How does a nanobody grip a surface where greasy side chains lie right beside charged groups and exposed backbone? Covering the greasy parts is favorable, but polar groups that lose their water in the process need new partners. That is the problem posed by this site on the DUF2007 domain-containing protein from Arachidicoccus soli. All structures and binding effects described here are predicted by computation, not measured in a laboratory.

The target sequence: MKDMNNWKIVFNSSIPFEINFVKNYLASEGIETLLQNELTSQIFGNLAVNAKLLVKEEDLEQATKILIEKGYIKN

The starting nanobody: QVQLVESGGGSVQAGGSLRLSCAASGTTSSKYNMGWFRQAPGKEREGVAALFVRAGDIYYADSVKGRFTVSLDNAKNTVYLQMNSLKPEDTALYYCAAWSSPSIDGGYNPRKMYWGQGTQVTVSA

Structure prediction before any mutation:
């Protein structure tokens, strides 16, 4: 059984295809993710949804490092 | 303070080609992801093609793969959408958009999307 209490944000977006790119990249590096606030509203010009991609706390440092190196997030 | 101006829309027969341009202005436009979205009457706005400038990834919607090519001219701060083999179902108002990557220092707050005014593409049978 997975311990779900220690999940940390590593990425966010209101654009579904952007979330998918980051999720797939982390999966290719062996990092499990959860998507929080995956609402289906597509409101362009109005930021109604901020979907968050979460990783386990033990993966946070590695996930953050590889996302910065890849160019998906900034420090 | 990013401003986006689209051009290149128009009417064309099925099978034809058009090239859309989106000129970006502002002091940080080269740091943005940029792309094209479209909205046809009665449909939701959908992503068409996008460039993740720092990551180097390129997105295409399945409906346009192999027919559309997105590209960036960094010297002109201009993103292009080359549309070949156009179909009537490509008829839509096409929007250019720009958005930044999330920042750790910014606490992953929602990011602003910048939008152009749109350019109409009409493809007749």
């Amino acid at each position: 059984m997975k311990d779900m209490n220690n999940w940390k944000i590593v990425f966010n977006s209101s654009i579904p295809f952007e979330i998918n790119f980051v999720k797939n990249y982390l999966a290719s590096e062996g990092i499990e993710t959860l998507l929080q606030n995956e609402l289906t509203s597509q409101i362009f010009g109005n930021l109604a949804v901020n979907a968050k991609l979460l990783v386990k706390e033990e993966d946070l440092e590695q996930a953050t490092k590889i996302l910065i190196e890849k160019g998906y997030i900034k420090n | 303070q990013v401003q986006l101006v689209e051009s290149g829309g128009g009417s064309v027969q099925a099978g034809g080609s058009l090239r859309l341009s989106c000129a970006a202005s502002g002091t940080t436009s080269s740091k943005y992801n940029m792309g094209w979205f479209r909205q046809a009457p009665g449909k939701e706005r959908e992503g068409v093609a996008a460039l993740f400038v720092r990551a180097g990834d390129i997105y295409y919607a399945d409906s346009v793969k192999g027919r559309f090519t997105v590209s960036l001219d960094n010297a002109k701060n201009t993103v292009y959408l080359q549309m070949n083999s156009l179909k009537p179902e490509d008829t839509a108002l096409y929007y250019c958009a720009a958005w930044s990557s999330p920042s750790i220092d910014g606490g992953y707050n929602p990011r602003k999307m910048y939008w152009g005014q749109g350019t109409q593409v009409t493809v007749s049978a």

Residues are numbered sequentially along each chain, not by an antibody scheme. Each step makes one or more swaps in the running best binder. At the outset, the binder's CDR2 loop covers target helix residues F17 and F21, while its CDR3 loop reaches across the target's strand around N12 and its tail around K74.

The first step is G107V, at a CDR3 glycine with no steady hold on the target. Bottom line on this swap: improved predicted binding, so it is carried forward. The valine lies against target I9, V10 and F11, and its backbone hydrogen bonds to target N12. Binder Y108 lets go of target V10, but covering the strand with a nonpolar side chain probably more than repays that loss.

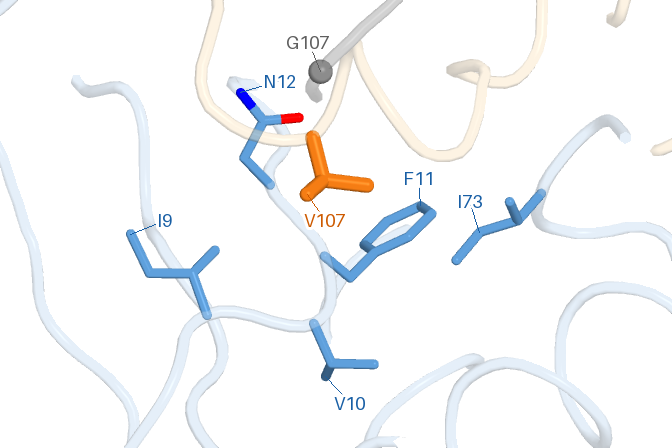
G107V near target I9, V10, F11 and N12, with the old residue in gray, the new in orange and the target in blue. These views use one predicted model apiece and draw its polar contacts as dashes; the discussion ignores those that don't recur across predictions.

Next comes S101V in CDR3, where the serine hydrogen bonds to the backbone of target G71. The predicted effect is that binding gets stronger, and V101 joins the running best. The valine gives up that bond and rests on target I73 and K74. Lysine has a long hydrocarbon stem beneath its charge, so this pair plausibly makes a good seat for a small branched side chain.

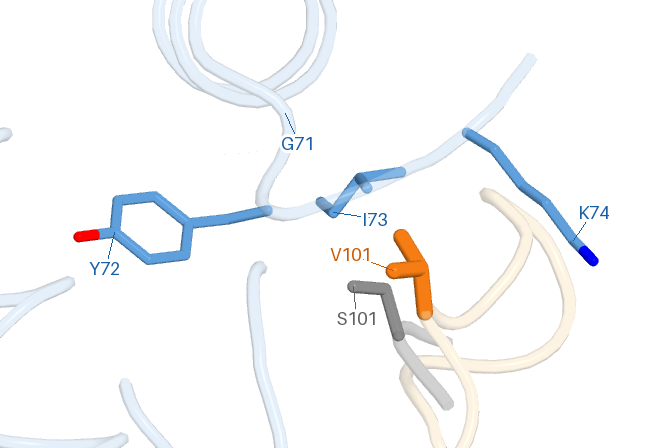
S101V beside target G71, Y72, I73 and K74.

V107G restores the glycine, removing a valine that now touches target V10, F11 and I73. If this goes ahead, the running best is expected to remain the better binder, so V107 stays. Glycine again finds no lasting contact. Gains elsewhere apparently fail to compensate, which supports the idea that the valine's own packing matters.

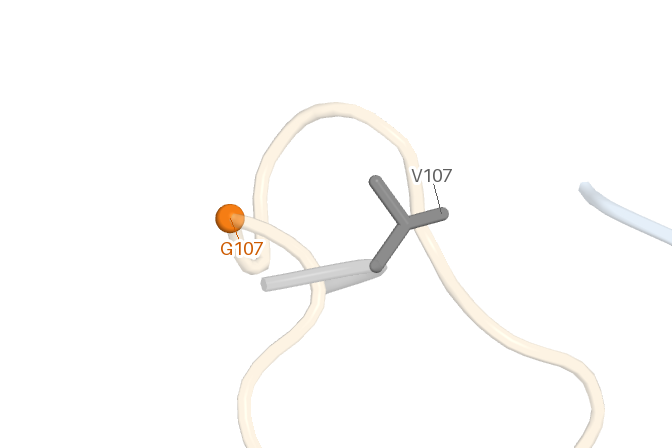
V107G, with no target residue close enough to be drawn.

M113E puts a carboxylate where a CDR3 methionine leans on target I15. The predicted bottom line is poorer binding, and M113 is kept. The glutamate hydrogen bonds to target S14 but no longer packs against I15. A new hydrogen bond need not be a net gain, since both partners could already bond to water, and here it probably cannot pay for the lost nonpolar contact.

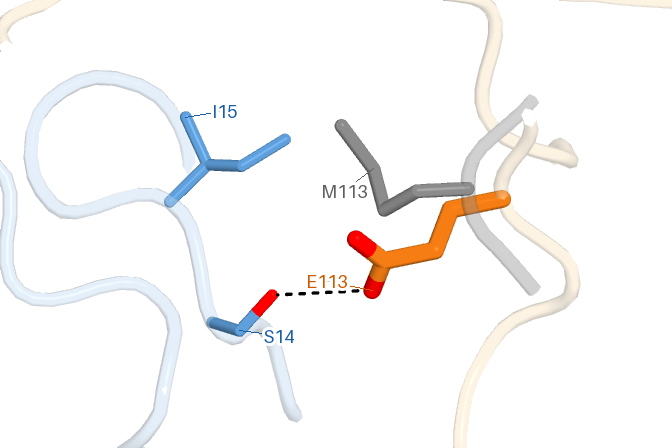
M113E next to target S14 and I15.

V101Q lengthens the side chain that sits on target I73 and K74 and gives it a polar tip. The expected effect is that binding gets weaker, so the valine remains. Glutamine shifts to target Y72 and I73. Its greater flexibility may make it costlier to hold in place.

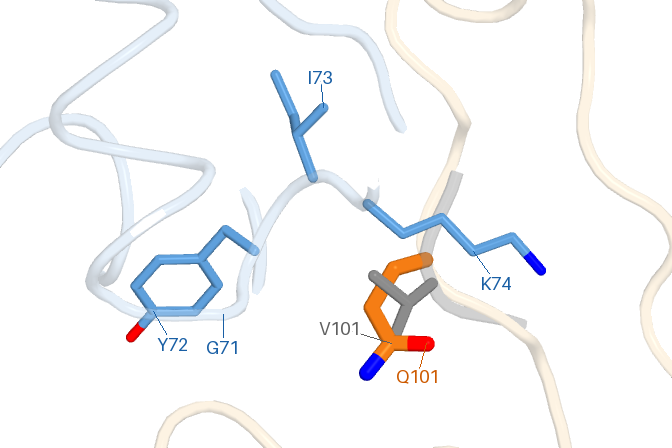
V101Q alongside target G71 through K74.

The next step combines F52L, I58L, Y59H and Y108G. In CDR2, F52 touches target F17, E18, F21 and Y72, I58 grazes F21, and Y59 meets F17 and F21. In CDR3, Y108 lies on target I9 and bonds through its backbone to N12. With these swaps made, the running best is predicted to stay ahead, and none is kept. L52 loses target F17, whereas L58 and H59 retain the old contacts and G108 keeps only the backbone bond. Thinner cover over the helix is a possible cause, though no swap is isolated.

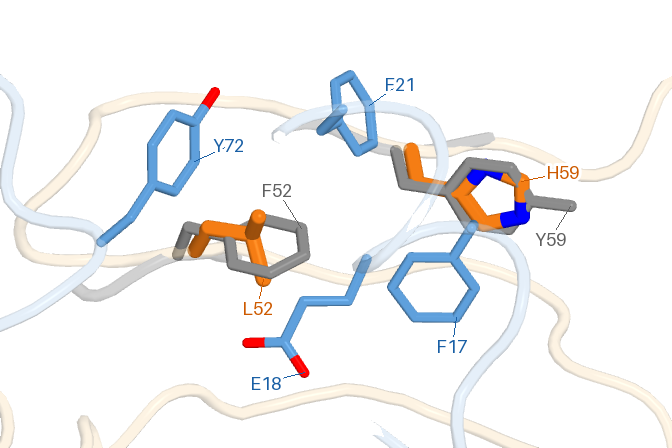
F52L and Y59H with target F17, E18, F21 and Y72.

Another combination brings A55N, V101T, P102L and Y108G. Binder A55 touches target K70, G71 and Y72, and V101 rests on target I73 and K74. P102 meets target F11 and pairs its backbone with that of K74, while Y108 contacts target I9 and N12. Bottom line on the set: improved predicted binding, and all four swaps carry forward.

N55 hydrogen bonds to the backbone of target K70, and T101 preserves valine's packing. L102 adds contact with target N12 while keeping proline's contacts, and the G108 backbone bonds to target N12 and N50. Removing a proline and adding a glycine may let the loop settle more comfortably, but the credit belongs to the group. Notice that Y108G has now appeared in both a losing and a winning set.

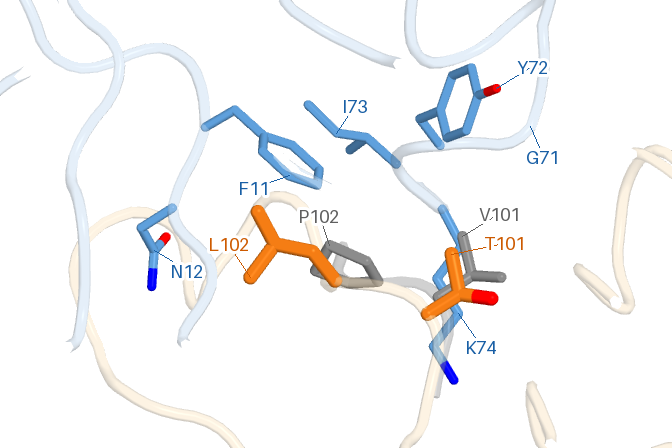
P102L and V101T among target F11, N12 and G71 through K74.

R111P replaces a CDR3 arginine that forms a salt bridge with target E18 and a hydrogen bond to the backbone of target N12. Binding is predicted to get much weaker, and the swap is dropped. No reliable bound arrangement emerges. Proline cannot supply arginine's charge or hydrogen bonding, and it also constrains the backbone, so either lost chemistry or altered loop shape could be responsible.

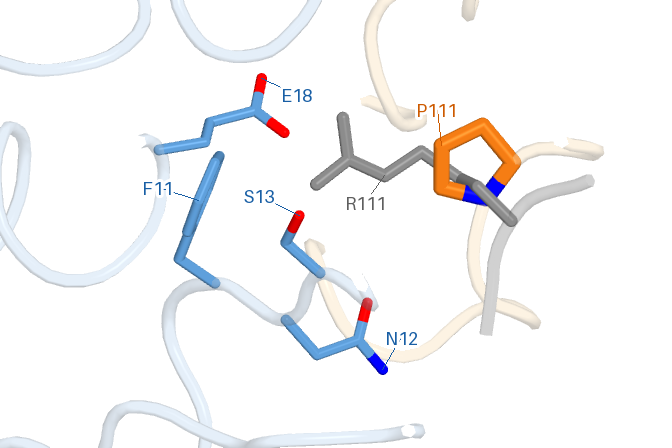
R111P near target F11, N12, S13 and E18.

Y114V changes a CDR3 tyrosine that makes no persistent contact with the target. If it goes ahead, the running best is predicted to be by far the better binder, so Y114 stays. The variant cannot be placed on the target with confidence, and direct contacts do not explain why. The tyrosine might support the loop's shape from within the nanobody.

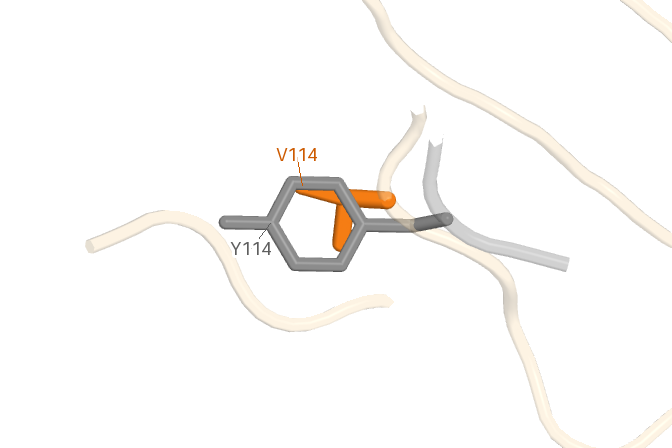
Y114V, with no target residue near enough to show.

T101Q exchanges the threonine lying against target I73 and K74 for glutamine. The computed bottom line is poorer binding, and T101 is retained. Glutamine keeps both contacts and adds hydrogen bonds to the backbone of target G71 and I73, but binder R54 loses target K74 and binder I104 loses target T64. As with V101Q, a short branched residue seems to fit better than a long flexible one.

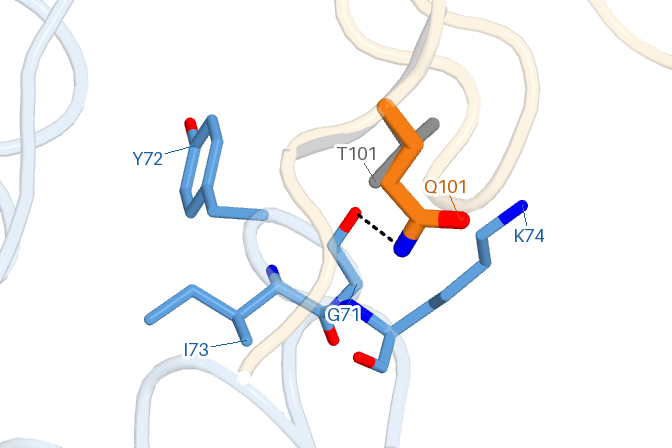
T101Q beside target G71, Y72, I73 and K74.

R111T puts a small polar residue in place of the arginine linking target E18 and N12. The expected effect is far weaker binding, so the arginine stays. The model offers no trustworthy complex. Threonine lacks proline's ring constraint, which makes the loss of arginine's reach and charge the simplest explanation for both results at this position.

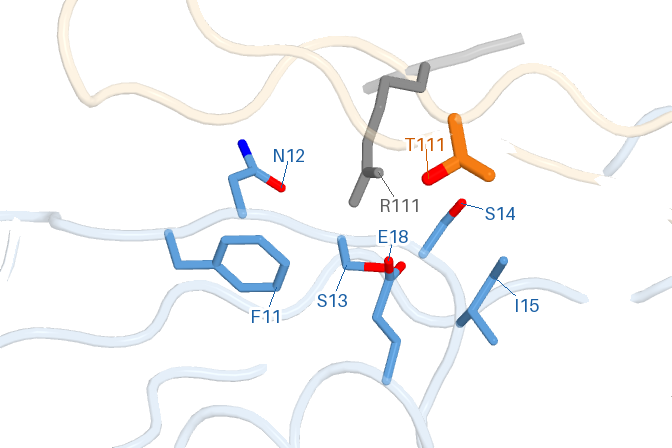
R111T with target F11 through I15 and E18.

F52V, Y59L, T101Q and P110Y arrive together. Binder F52 and Y59 share target F17 and F21, with F52 also touching E18; T101 sits on the target's tail, and P110 on target N50. Against this set, the running best is expected to bind far better and is kept. V52 leaves the helix for target Y72, although L59 holds both target phenylalanines. Q101 and Y110 only brush the target. Binder F37 and W99 also lose target F17, suggesting that the whole aromatic cluster loosens, though no single swap can be blamed.

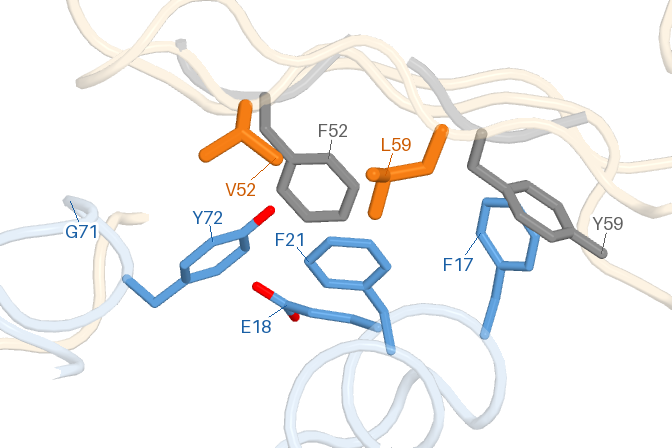
F52V and Y59L near target F17, E18, F21 and Y72.

The following step makes F52L, T101G, L102F and P110W. The old residues touch, respectively, the target's helix around F17, its I73 and K74, its F11 and N12, and its N50. Bottom line: much poorer predicted binding, and the set is discarded. The bound geometry is too uncertain to read new contacts. Shrinking some side chains while enlarging others could leave both gaps and clashes.

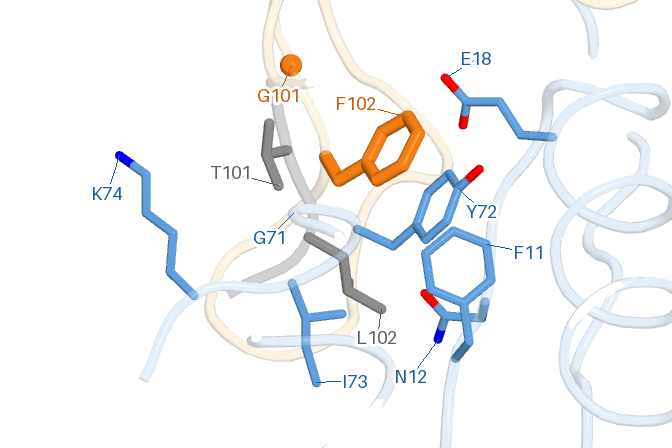
L102F and T101G with target F11, N12, E18 and G71 through K74.

Now consider R54L, Y59F, W99F and R111T. Binder R54 touches target G71 and K74, and Y59 covers target F17 and F21. W99 lies on target I15 and F17 and hydrogen bonds to E18, the salt-bridge partner of binder R111. The computed effect is that binding gets much weaker, and nothing carries forward. No dependable placement is found. R111T alone already produces a large predicted loss, so this step says little about its companions, although phenylalanine cannot donate tryptophan's hydrogen bond.

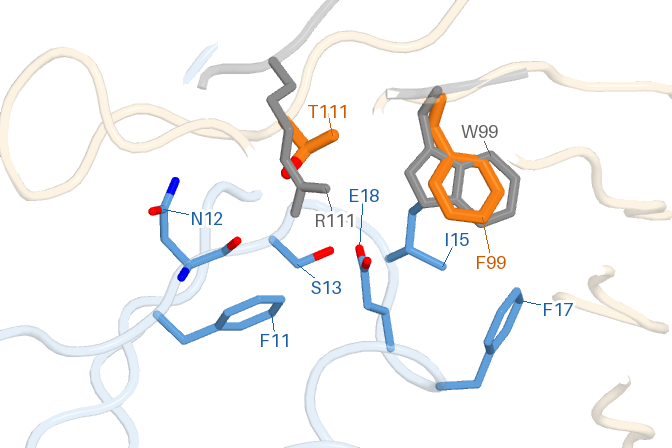
W99F and R111T laid onto the earlier design's pose, near target N12, I15, F17 and E18.

V107Y enlarges the residue that now rests on target I9 and V10. If the swap goes ahead, the running best is predicted to be the better binder, so valine remains. Tyrosine keeps those contacts, reaches target I73 and hydrogen bonds to the backbone of target V10. These gains do not explain the result; perhaps accommodating the ring strains the loop.

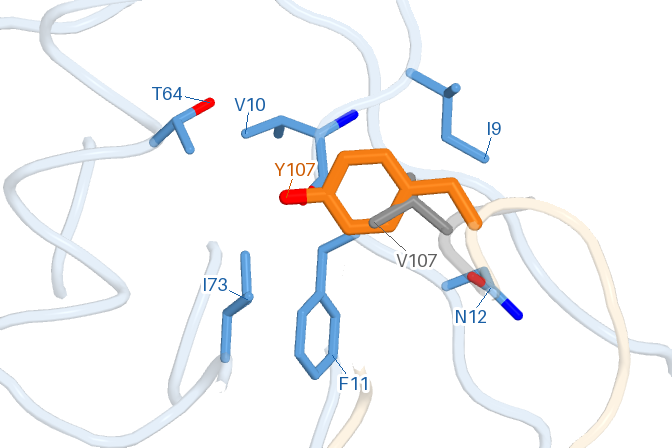
V107Y among target I9 through N12, T64 and I73.

Y59L, T101N, M113L and Y114W form the next set. Binder Y59 contacts target F17 and F21, T101 contacts target I73 and K74, and M113 contacts target I15, while Y114 has no regular target partner. The modelled bottom line is far poorer binding, and the running best stands. With no convincing complex to inspect, the cause stays open. The result fits the earlier sensitivity of position 114, but any of the swaps could contribute.

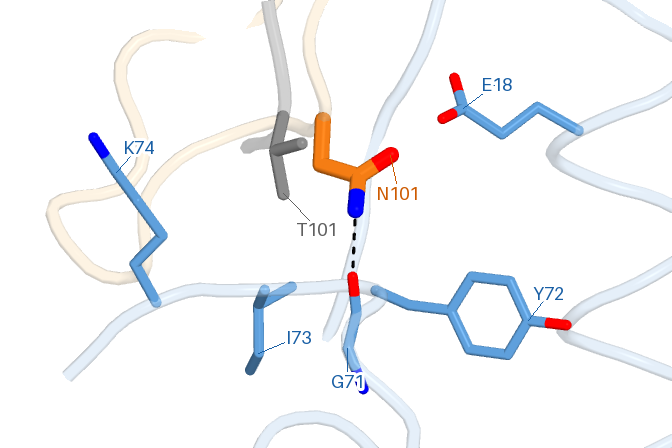
T101N near target E18 and G71 through K74.

I58D introduces a charge at a CDR2 isoleucine that only skims target F21. Binding is predicted to get neither appreciably stronger nor weaker, and I58 is left in place. Aspartate skims the same residue. Tolerance of so different a side chain suggests that this one contributes little to the interface.

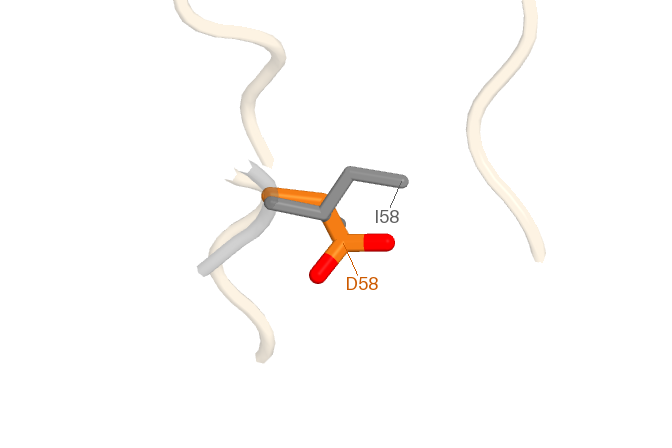
I58D, with no target residue within drawing distance.

V107N places an amide where valine covers target I9 and V10. With this swap made, the running best is expected to be much the better binder, and it is retained. Asparagine finds no stable contact, and binder L102 loses its packing against target N12. A polar amide probably gains little by leaving water for this patch. Taken with glycine and tyrosine, it points to a need for both modest size and nonpolar character.

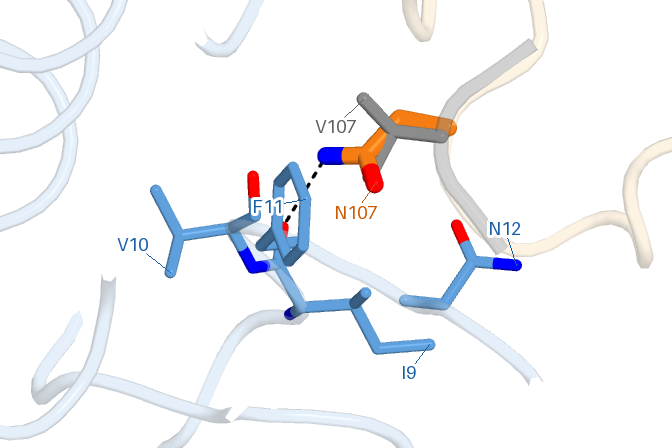
V107N beside target I9, V10, F11 and N12.

The best design overall is the one reached in the seventh step. It carries A55N, S101T, P102L, G107V and Y108G, is predicted to bind far better than the starting nanobody, and has a confidently modelled interface.

Its sequence: QVQLVESGGGSVQAGGSLRLSCAASGTTSSKYNMGWFRQAPGKEREGVAALFVRNGDIYYADSVKGRFTVSLDNAKNTVYLQMNSLKPEDTALYYCAAWSTLSIDGVGNPRKMYWGQGTQVTVSA

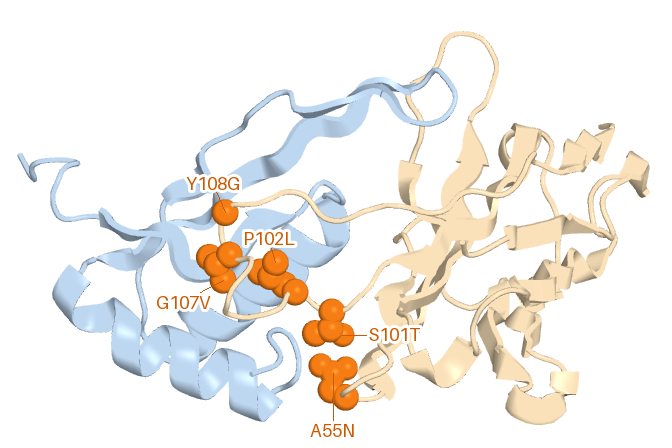
The whole final complex, with the target in pale blue, the binder in pale orange and the side chains that differ from the start as orange spheres.

What does this target want from a binder? The predictions favor an aromatic cover over target I15, F17 and F21, supplied by binder F37, F52, Y59 and W99, with nonpolar M113 alongside. Target E18 beside that patch is best served by a long, positively charged partner, binder R111, with W99 adding a hydrogen bond. Over target I9 and V10, the favored residue at binder position 107 is compact and hydrophobic. Against target I73 and K74, position 101 suits a short branched side chain such as valine or threonine. Backbone hydrogen bonds complete the modelled grip, from binder L102 and I104 to target K74 and from binder G108 and N109 to target N12, though N55, T101, L102 and G108 are supported as an improvement only together.

The predictions argue against replacing binder R111, putting glutamate at 113 or glutamine at 101, and making 107 bare, bulky or polar. Every set that shrinks F52 also fares worse, although that swap is never tested alone. Distance from the target is no guarantee of freedom either: binder position 58 tolerates aspartate, but the predictions strongly favor keeping Y114.